An arginine stands at the start of a helix in this target, just past a short glycine-isoleucine-glycine loop. It offers a binder a positive charge, right beside a stretch where small side chains leave the backbone accessible. The protein is a FadR/GntR family transcriptional regulator from Ruegeria haliotis, possibly just one domain of it, and the binder is a 115-residue nanobody. Every structure and outcome here is computed, and none has been tested by experiment.

The target sequence: MPENFQSKEQLEDAANSLQVLPSGSTSRDVLDALSEMIEAEGLRIGDRLPPEVAIARQLGIGRAKVREALTSWQSMGIVVRNKKAGTRLAA

The starting nanobody: QVQLQESGGGLVQPGGSLRLSCAASGSTVSSYTLGWYRQPPGKQREWVATIEKGGSIYYADSVKGRFAISRDNAKNTVYLQMNDLKPEDTAVYYCNANDDDDSSWGQGTQVTVSS

The two are predicted to dock like this:
Amino acid sequence: MPENFQSKEQLEDAANSLQVLPSGSTSRDVLDALSEMIEAEGLRIGDRLPPEVAIARQLGIGRAKVREALTSWQSMGIVVRNKKAGTRLAA
Amino acid sequence: QVQLQESGGGLVQPGGSLRLSCAASGSTVSSYTLGWYRQPPGKQREWVATIEKGGSIYYADSVKGRFAISRDNAKNTVYLQMNDLKPEDTAVYYCNANDDDDSSWGQGTQVTVSS
Repeated sequence: MPENFQSKEQLEDAANSLQVLPSGSTSRDVLDALSEMIEAEGLRIGDRLPPEVAIARQLGIGRAKVREALTSWQSMGIVVRNKKAGTRLAA
Repeated sequence: QVQLQESGGGLVQPGGSLRLSCAASGSTVSSYTLGWYRQPPGKQREWVATIEKGGSIYYADSVKGRFAISRDNAKNTVYLQMNDLKPEDTAVYYCNANDDDDSSWGQGTQVTVSS
């Protein structure tokens, strides 16, 4: 399928649905929050996820923990990451 | 382990200003990405503003142009200057400090904007 169109504003709006995580949250908790966002926003295979920095801000955690979580999903084939295209849902 | 204590909340009329302070102890604020979050009555906690340890600053759309985040490393304190306050700004305001591994929260300070 061709890439789905998503504006910068739509990506940032999707991040706004993310709920702040409690202290001591893990990479698994980040992935659970992202799964909830994906479902709530109706994201499909090929759609972009919000940038790491936006995710981190909305969840109230450090970027490194978000990166760790996304790297885990990439290794499982759930997302693909690209410098130009960002992080996209793959499964 | 950083500990955070907010202060400066209170009752203010619409159009007024408040400055919130968040005093840190146990570590230096320069080591953290620092943020302000708020929980309006009956709603979930939401992001307001961030100052990254590298100095980049970001604001939620609802507060851009009215709020200013800053930090004073010598006083180990982060601030939120809130101008042109509106009733929808009524909330408990929380300071957050996060690093690569974890995050810490203050106890919160109440801001009430009453017409």

Numbering runs sequentially along each chain, without any antibody scheme. That arginine is the target's R63, and the loop is G60, I61 and G62. At the outset, the nanobody's framework residues Y37, R45 and W105 gather around the target's V20, while its W47 and Y58 lie against the target's R57. Its third binding loop, CDR3, runs past the target's I61. Each trial makes replacements in the best design so far, called the baseline.

What happens with N98->W and D102->Q, both in CDR3? The design ranks lower. The tryptophan keeps asparagine's contacts with the target's I61 and G62 and adds A56 and G60, but Q102 gives up a hydrogen bond to the backbone of the target's G24. Either replacement could be responsible.

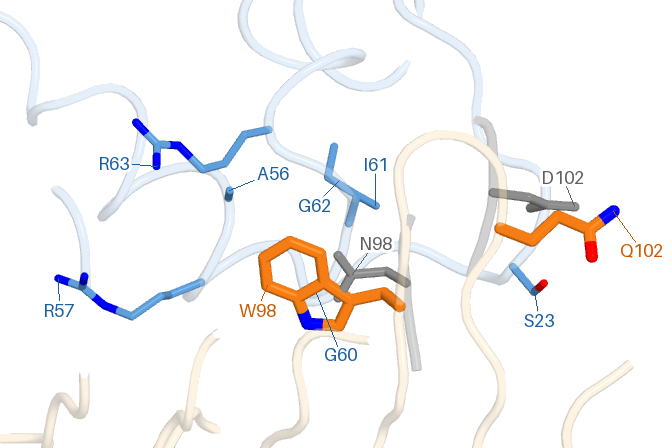
N98->W and D102->Q near the target's G60, I61 and G62, with old side chains in gray, new ones in orange and target residues in blue. Throughout, dashed lines are the polar contacts of just the one model drawn; only those that persist from model to model count as bonds in the text.

How about T33->D in CDR1 with T50->Q in CDR2? Predicted affinity holds level. Where threonine had no steady partner, D33 forms a salt bridge with the target's R63, and the longer Q50 rests against the target's R57, which T50 only grazed. These added contacts are not enough to move the baseline.

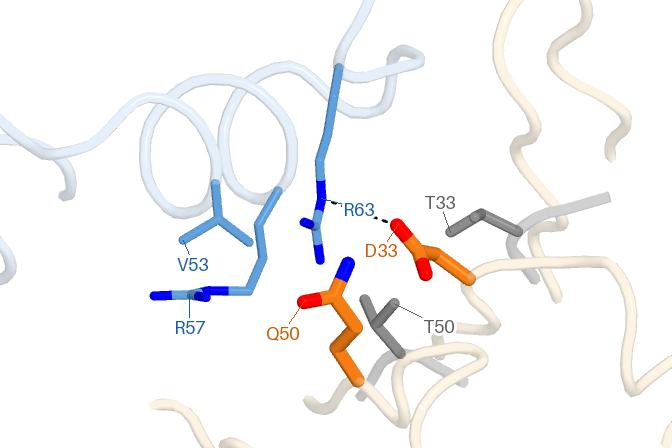
T33->D and T50->Q with the target's V53, R57 and R63.

Does S103->L in CDR3 make a difference? The ranking is essentially unchanged. Serine's backbone hydrogen bond with the target's S23 disappears, the leucine only skims the target's G60 and I61, and the binder's N98 loses touch with I61. In this pose, those contacts seem dispensable.

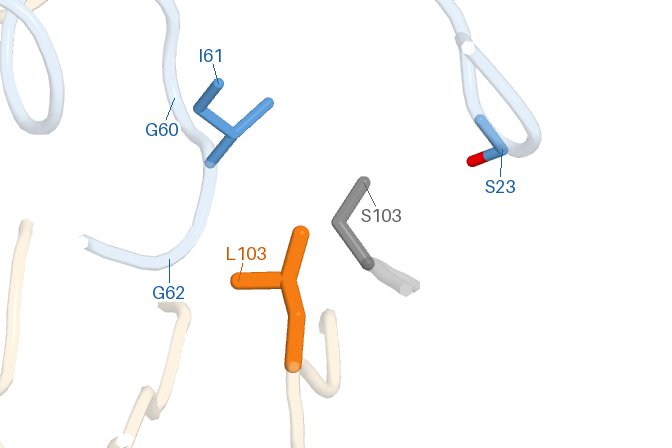
S103->L beside the target's S23, G60, I61 and G62.

What about Y58->D in CDR2 with N98->L? The prediction is roughly a tie. D58 swaps tyrosine's packing against the target's R57 for a salt bridge, and L98 covers the target's G60 and I61 instead of I61 and G62. The binder's W47 loses contact with the target's Q58, so gains and losses may cancel.

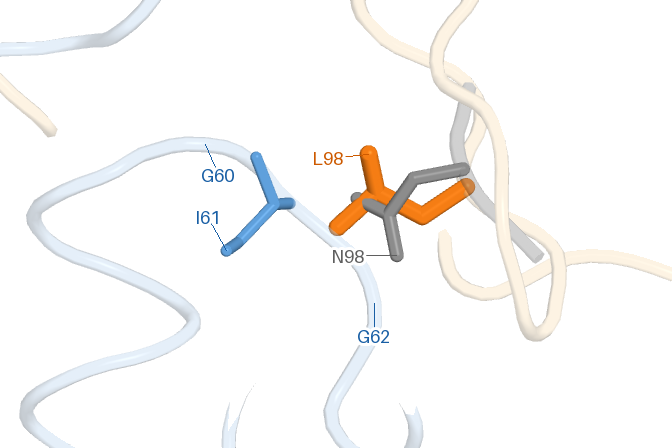
N98->L against the target's G60, I61 and G62.

How do N96->V and D100->E fare in CDR3? By the model, this design is less likely to bind. Originally N96 brushes the target's G60 and D100 leans on its A64. The variant cannot be placed reliably, so there are no new contacts to explain the decline.

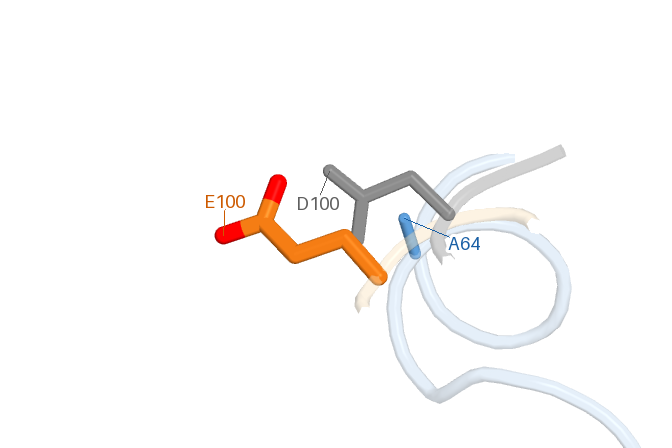
D100->E near the target's A64.

And Y58->R together with D100->M? The pair comes out even in the prediction. R58 makes a salt bridge with the target's E12 but also brings positive charge near the target's R57, a possible offsetting cost. M100 keeps the contact with the target's A64 and adds a hydrogen bond between their backbones, while the binder's N98 bonds to the backbone of the target's I61.

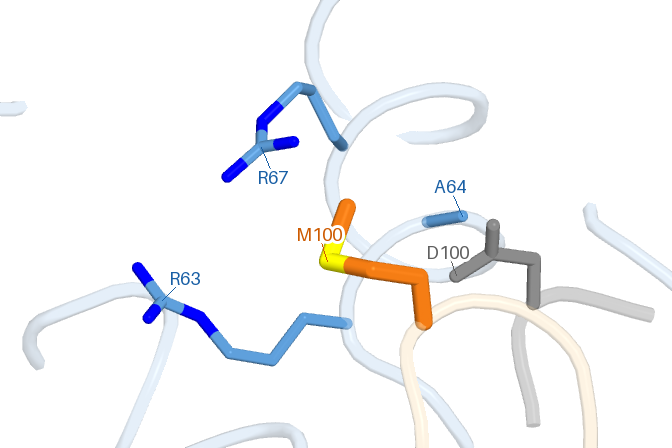
D100->M with the target's R63, A64 and R67.

What if T50->Q is paired with N98->I? Predicted affinity rises. Q50 again lies along the target's R57, and I98 settles on the target's G60 and I61, although the binder's D100 leaves the target's A64. A branched, nonpolar side chain plausibly suits I61 better than asparagine does. Q50 brought no net gain alongside D33, which hints at a role for I98, but neither is tested alone here. Both enter the baseline.

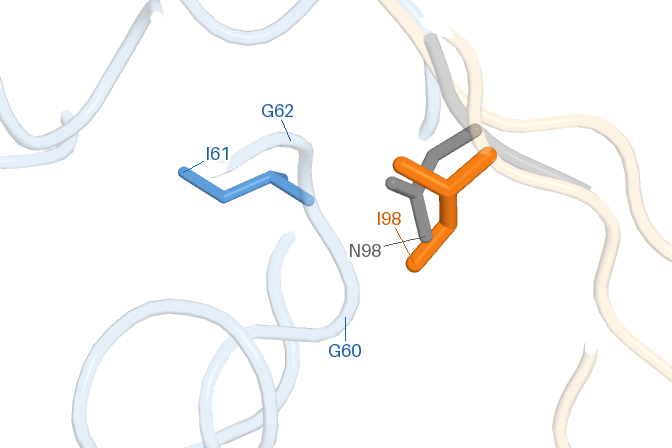
N98->I beside the target's G60, I61 and G62.

Does D101->T in CDR3 matter? The design ranks about where the baseline does. Threonine keeps aspartate's hydrogen bond with the target's K65, which uses the binder's backbone and so probably depends little on the side chain. A new backbone bond between the binder's D100 and the target's A64 brings no evident benefit.

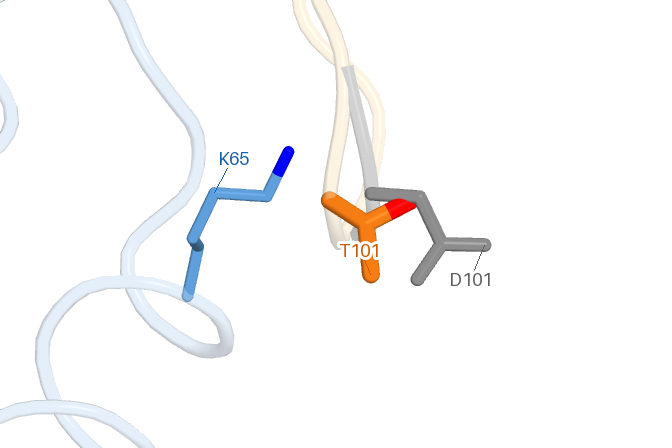
D101->T next to the target's K65.

What does Y58->M do on its own? Predicted affinity stays put. Methionine lies against the target's R57 as tyrosine did, suggesting that this contact does not require an aromatic ring. The baseline keeps its tyrosine.

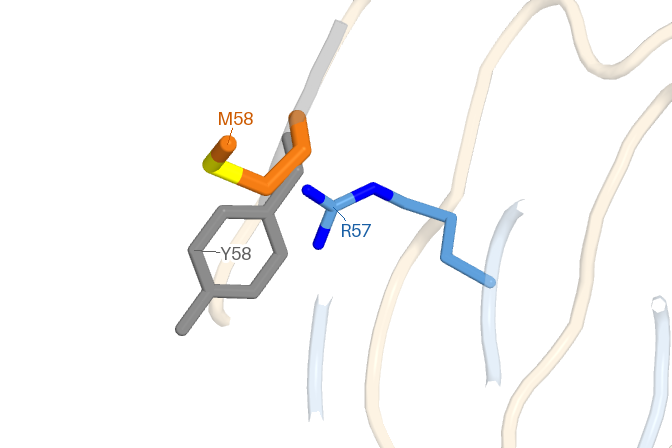
Y58->M alongside the target's R57.

What comes of T33->D with D102->H? The design comes out ahead in the prediction, and its pose shifts. D33 forms its salt bridge with the target's R63, while H102 abandons the bond to the target's G24 and only brushes G62. The binder's I98 and D99 now make backbone hydrogen bonds with R63, though its K53 brings a like charge close by. Contacts with the target's Q19, S23 and K65 fall away, and the binder's S103 now hydrogen-bonds to the backbone of the target's G60 and rests on I61.

The salt bridge appeared earlier without a gain, so the benefit may lie in the wider rearrangement around R63. Both replacements are carried forward.

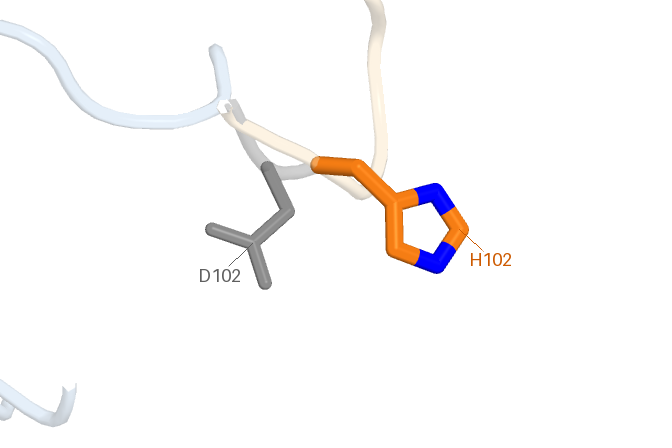
D102->H, with the old binder laid onto the new pose.

How does I98->W fare in this arrangement? The design ranks far lower. Isoleucine covers the target's G60 and I61 while its backbone bonds to R63, but with tryptophan the model finds no dependable placement. The large ring may not fit where CDR3 lies so close to the target.

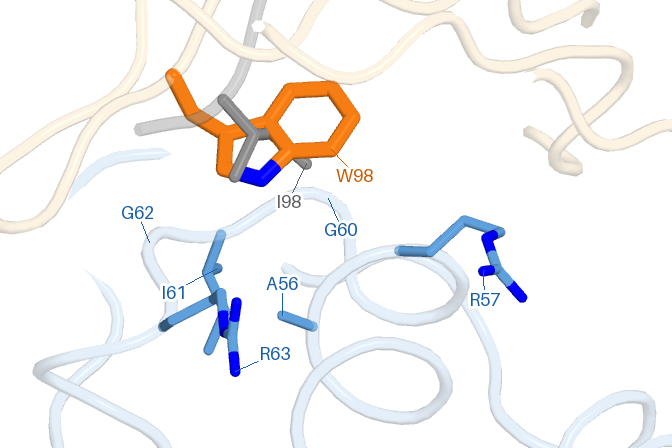
I98->W with the target's G60, I61, G62 and R63.

What about I98->V with S103->Y? Predicted affinity falls sharply. The smaller V98 keeps only the contact with the target's I61. Y103 drops serine's bond to the target's G60, touches P22, S23 and I61, and bonds to the backbones of P22, G24 and S25. Meanwhile the binder's D33, V98 and D99 make none of the baseline's bonds with the target's R63, a loss the new contacts apparently cannot repay.

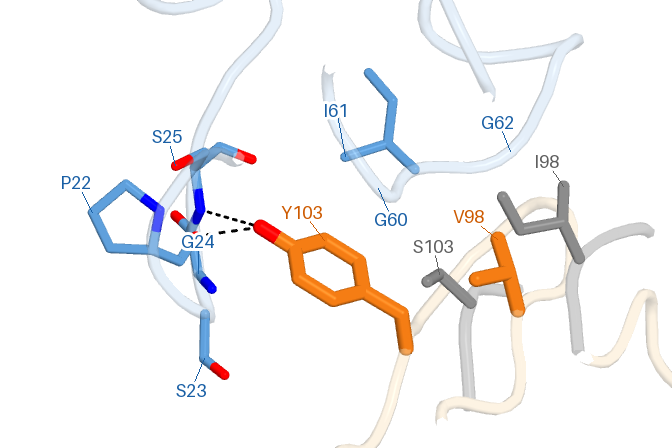
I98->V and S103->Y among the target's P22 to S25 and G60 to G62.

What follows from Q50->E and D99->W? By the model, binding becomes much less likely. In the baseline, Q50 rests on the target's R57 and D99 pairs its backbone with that of the target's R63. Glutamate might seem a natural partner for arginine, but the variant has no reliable pose in which to judge either replacement.

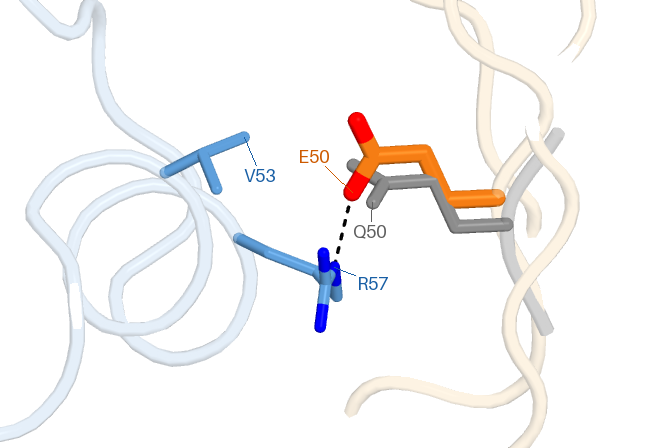
Q50->E near the target's V53 and R57.

And Q50->N with S103->F? This pair finishes far behind in the prediction. Asparagine shortens the side chain that reached the target's R57, and phenylalanine puts a ring where serine sat against the target's G60 and I61. Lost reach or crowding could be at fault, but the complex is too uncertain to tell.

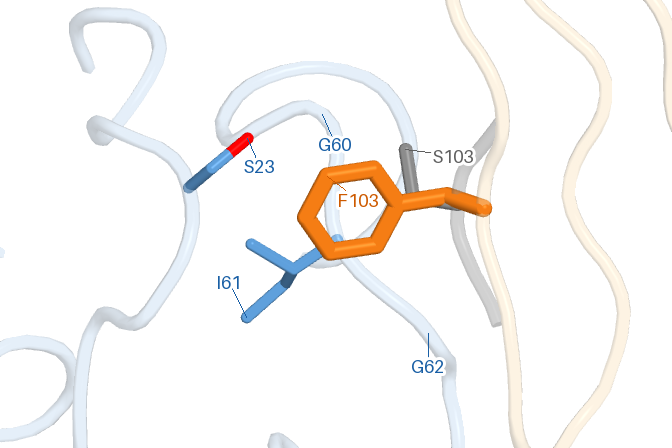
S103->F beside the target's S23, G60, I61 and G62.

What do D33->N and D99->S do? The design ranks lower. Neutral N33 loses the salt bridge with the target's R63, and S99 only grazes the target's G62 and R63, without the backbone bond. The binder's I98 also loses its bond to R63, as does D100 its salt bridge. Removing two negative charges seems to loosen the whole cluster around this arginine.

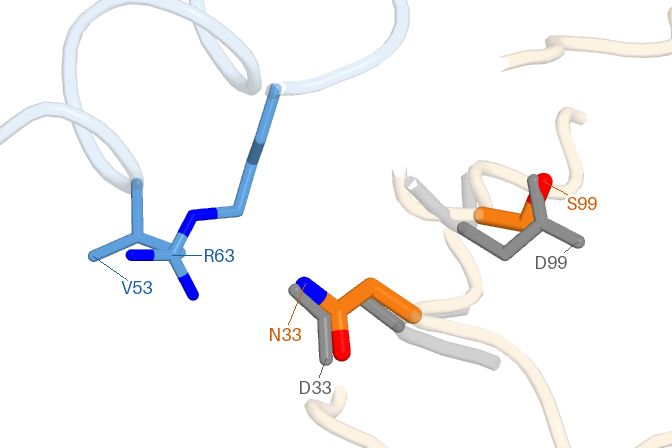
D33->N and D99->S with the target's V53 and R63.

How does Y58->Q compare? By the model, it is more likely to bind. In the shifted pose, tyrosine only skims the target's E12 and R57, and glutamine keeps just a light touch on R57. Elsewhere, the binder's E52 comes to rest on the target's V53. Shedding a little-used ring may let CDR2 settle, though the contacts explain the gain only partly. The replacement joins the baseline.

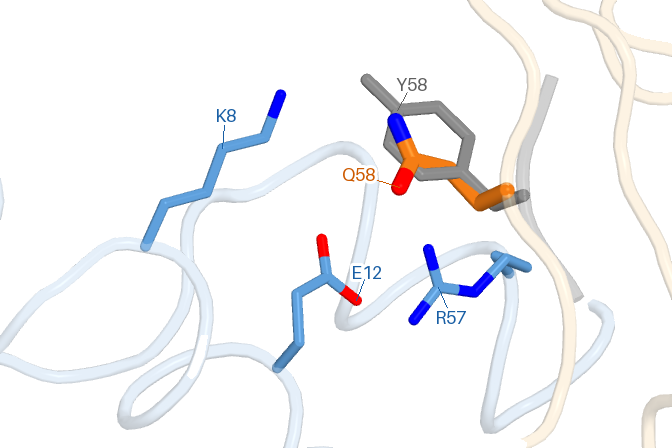
Y58->Q near the target's K8, E12 and R57.

What happens with D33->E and S103->I? Predicted affinity drops steeply. Glutamate keeps the charge that paired with the target's R63 but lengthens the side chain, and isoleucine replaces the small polar serine at the target's G60 and I61. With no trustworthy pose, the two effects cannot be separated.

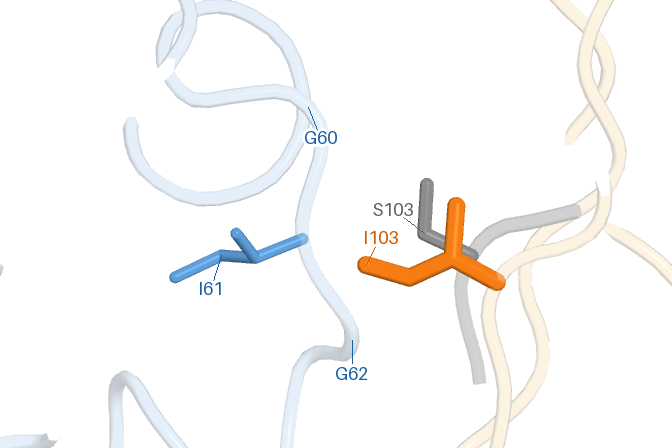
S103->I by the target's G60, I61 and G62, with the variant laid onto the earlier design's pose.

What about S103->Q alone? It ranks far below the baseline. Glutamine lies against the target's G60 and I61 and bonds to the backbone of G62 instead of G60, and the binder's Y37 also gains contact with G60. However, the binder's I98 loses its backbone bond to the target's R63. Leucine was tolerated at 103 before the pose shifted, but now a larger side chain seems to disturb how CDR3 sits.

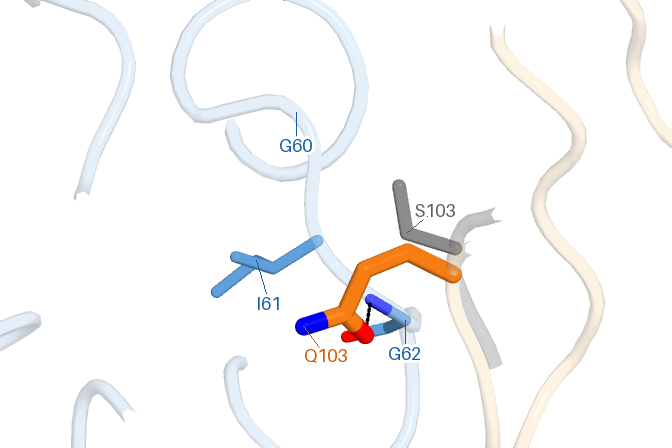
S103->Q against the target's G60, I61 and G62.

How do Q50->T and I98->F fare together? They come out well behind in the prediction, by a large margin. T50 still contacts the target's R57, but F98 hardly reaches the target's I61 and loses both G60 and the bond to R63. The binder's D33 salt bridge and its E52 contact with the target's V53 also vanish, while its Y37 gains G60. A poorly fitting ring at 98 is a plausible cause, though T50 may contribute.

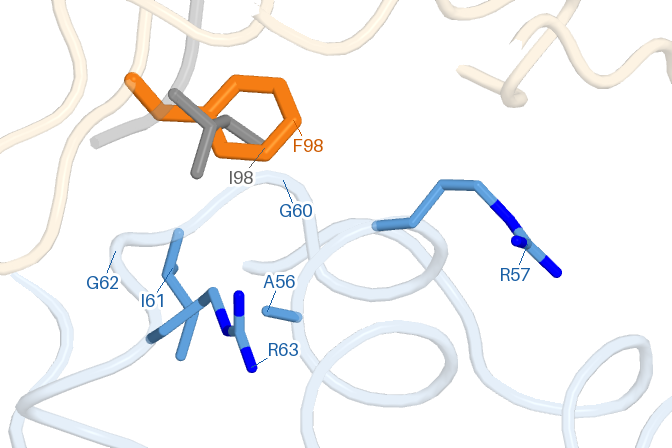
I98->F with the target's G60, I61, G62 and R63.

The best design overall carries T33->D, T50->Q, Y58->Q, N98->I and D102->H. It ranks far above the starting nanobody, and the model is confident in its interface.

The final sequence: QVQLQESGGGLVQPGGSLRLSCAASGSTVSSYDLGWYRQPPGKQREWVAQIEKGGSIQYADSVKGRFAISRDNAKNTVYLQMNDLKPEDTAVYYCNAIDDDHSSWGQGTQVTVSS

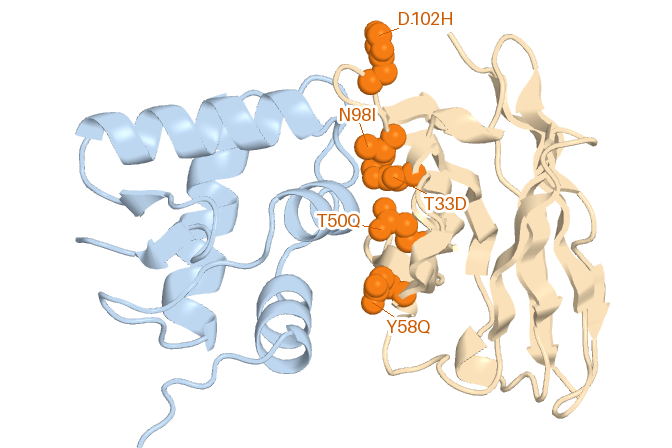
The final complex, with the target in pale blue, the binder in pale orange and the side chains that differ from the start as orange spheres.

What the predictions favor against this target is a binder that surrounds R63. The binder's D33 and D100 supply negative charge, with D100 also reaching the target's R67, and binder residues 98 to 100 hold R63 through backbone hydrogen bonds. Against the target's G60 and I61, the preferred side chains are a medium-sized, branched isoleucine at 98 and a small, polar serine at 103. In CDR2, the favored design has glutamine at 50 lying along the target's R57, and glutamine in place of tyrosine at 58. The framework completes the interface, with Y37, R45 and W105 on the target's V20 and W47 on the target's R57 and Q58.

The predictions argue against aromatic rings at 98, anything larger than serine at 103 in the final pose, and stripping away the acidic residues near the target's R63. New contacts elsewhere did not make up for losing the bonds to that arginine.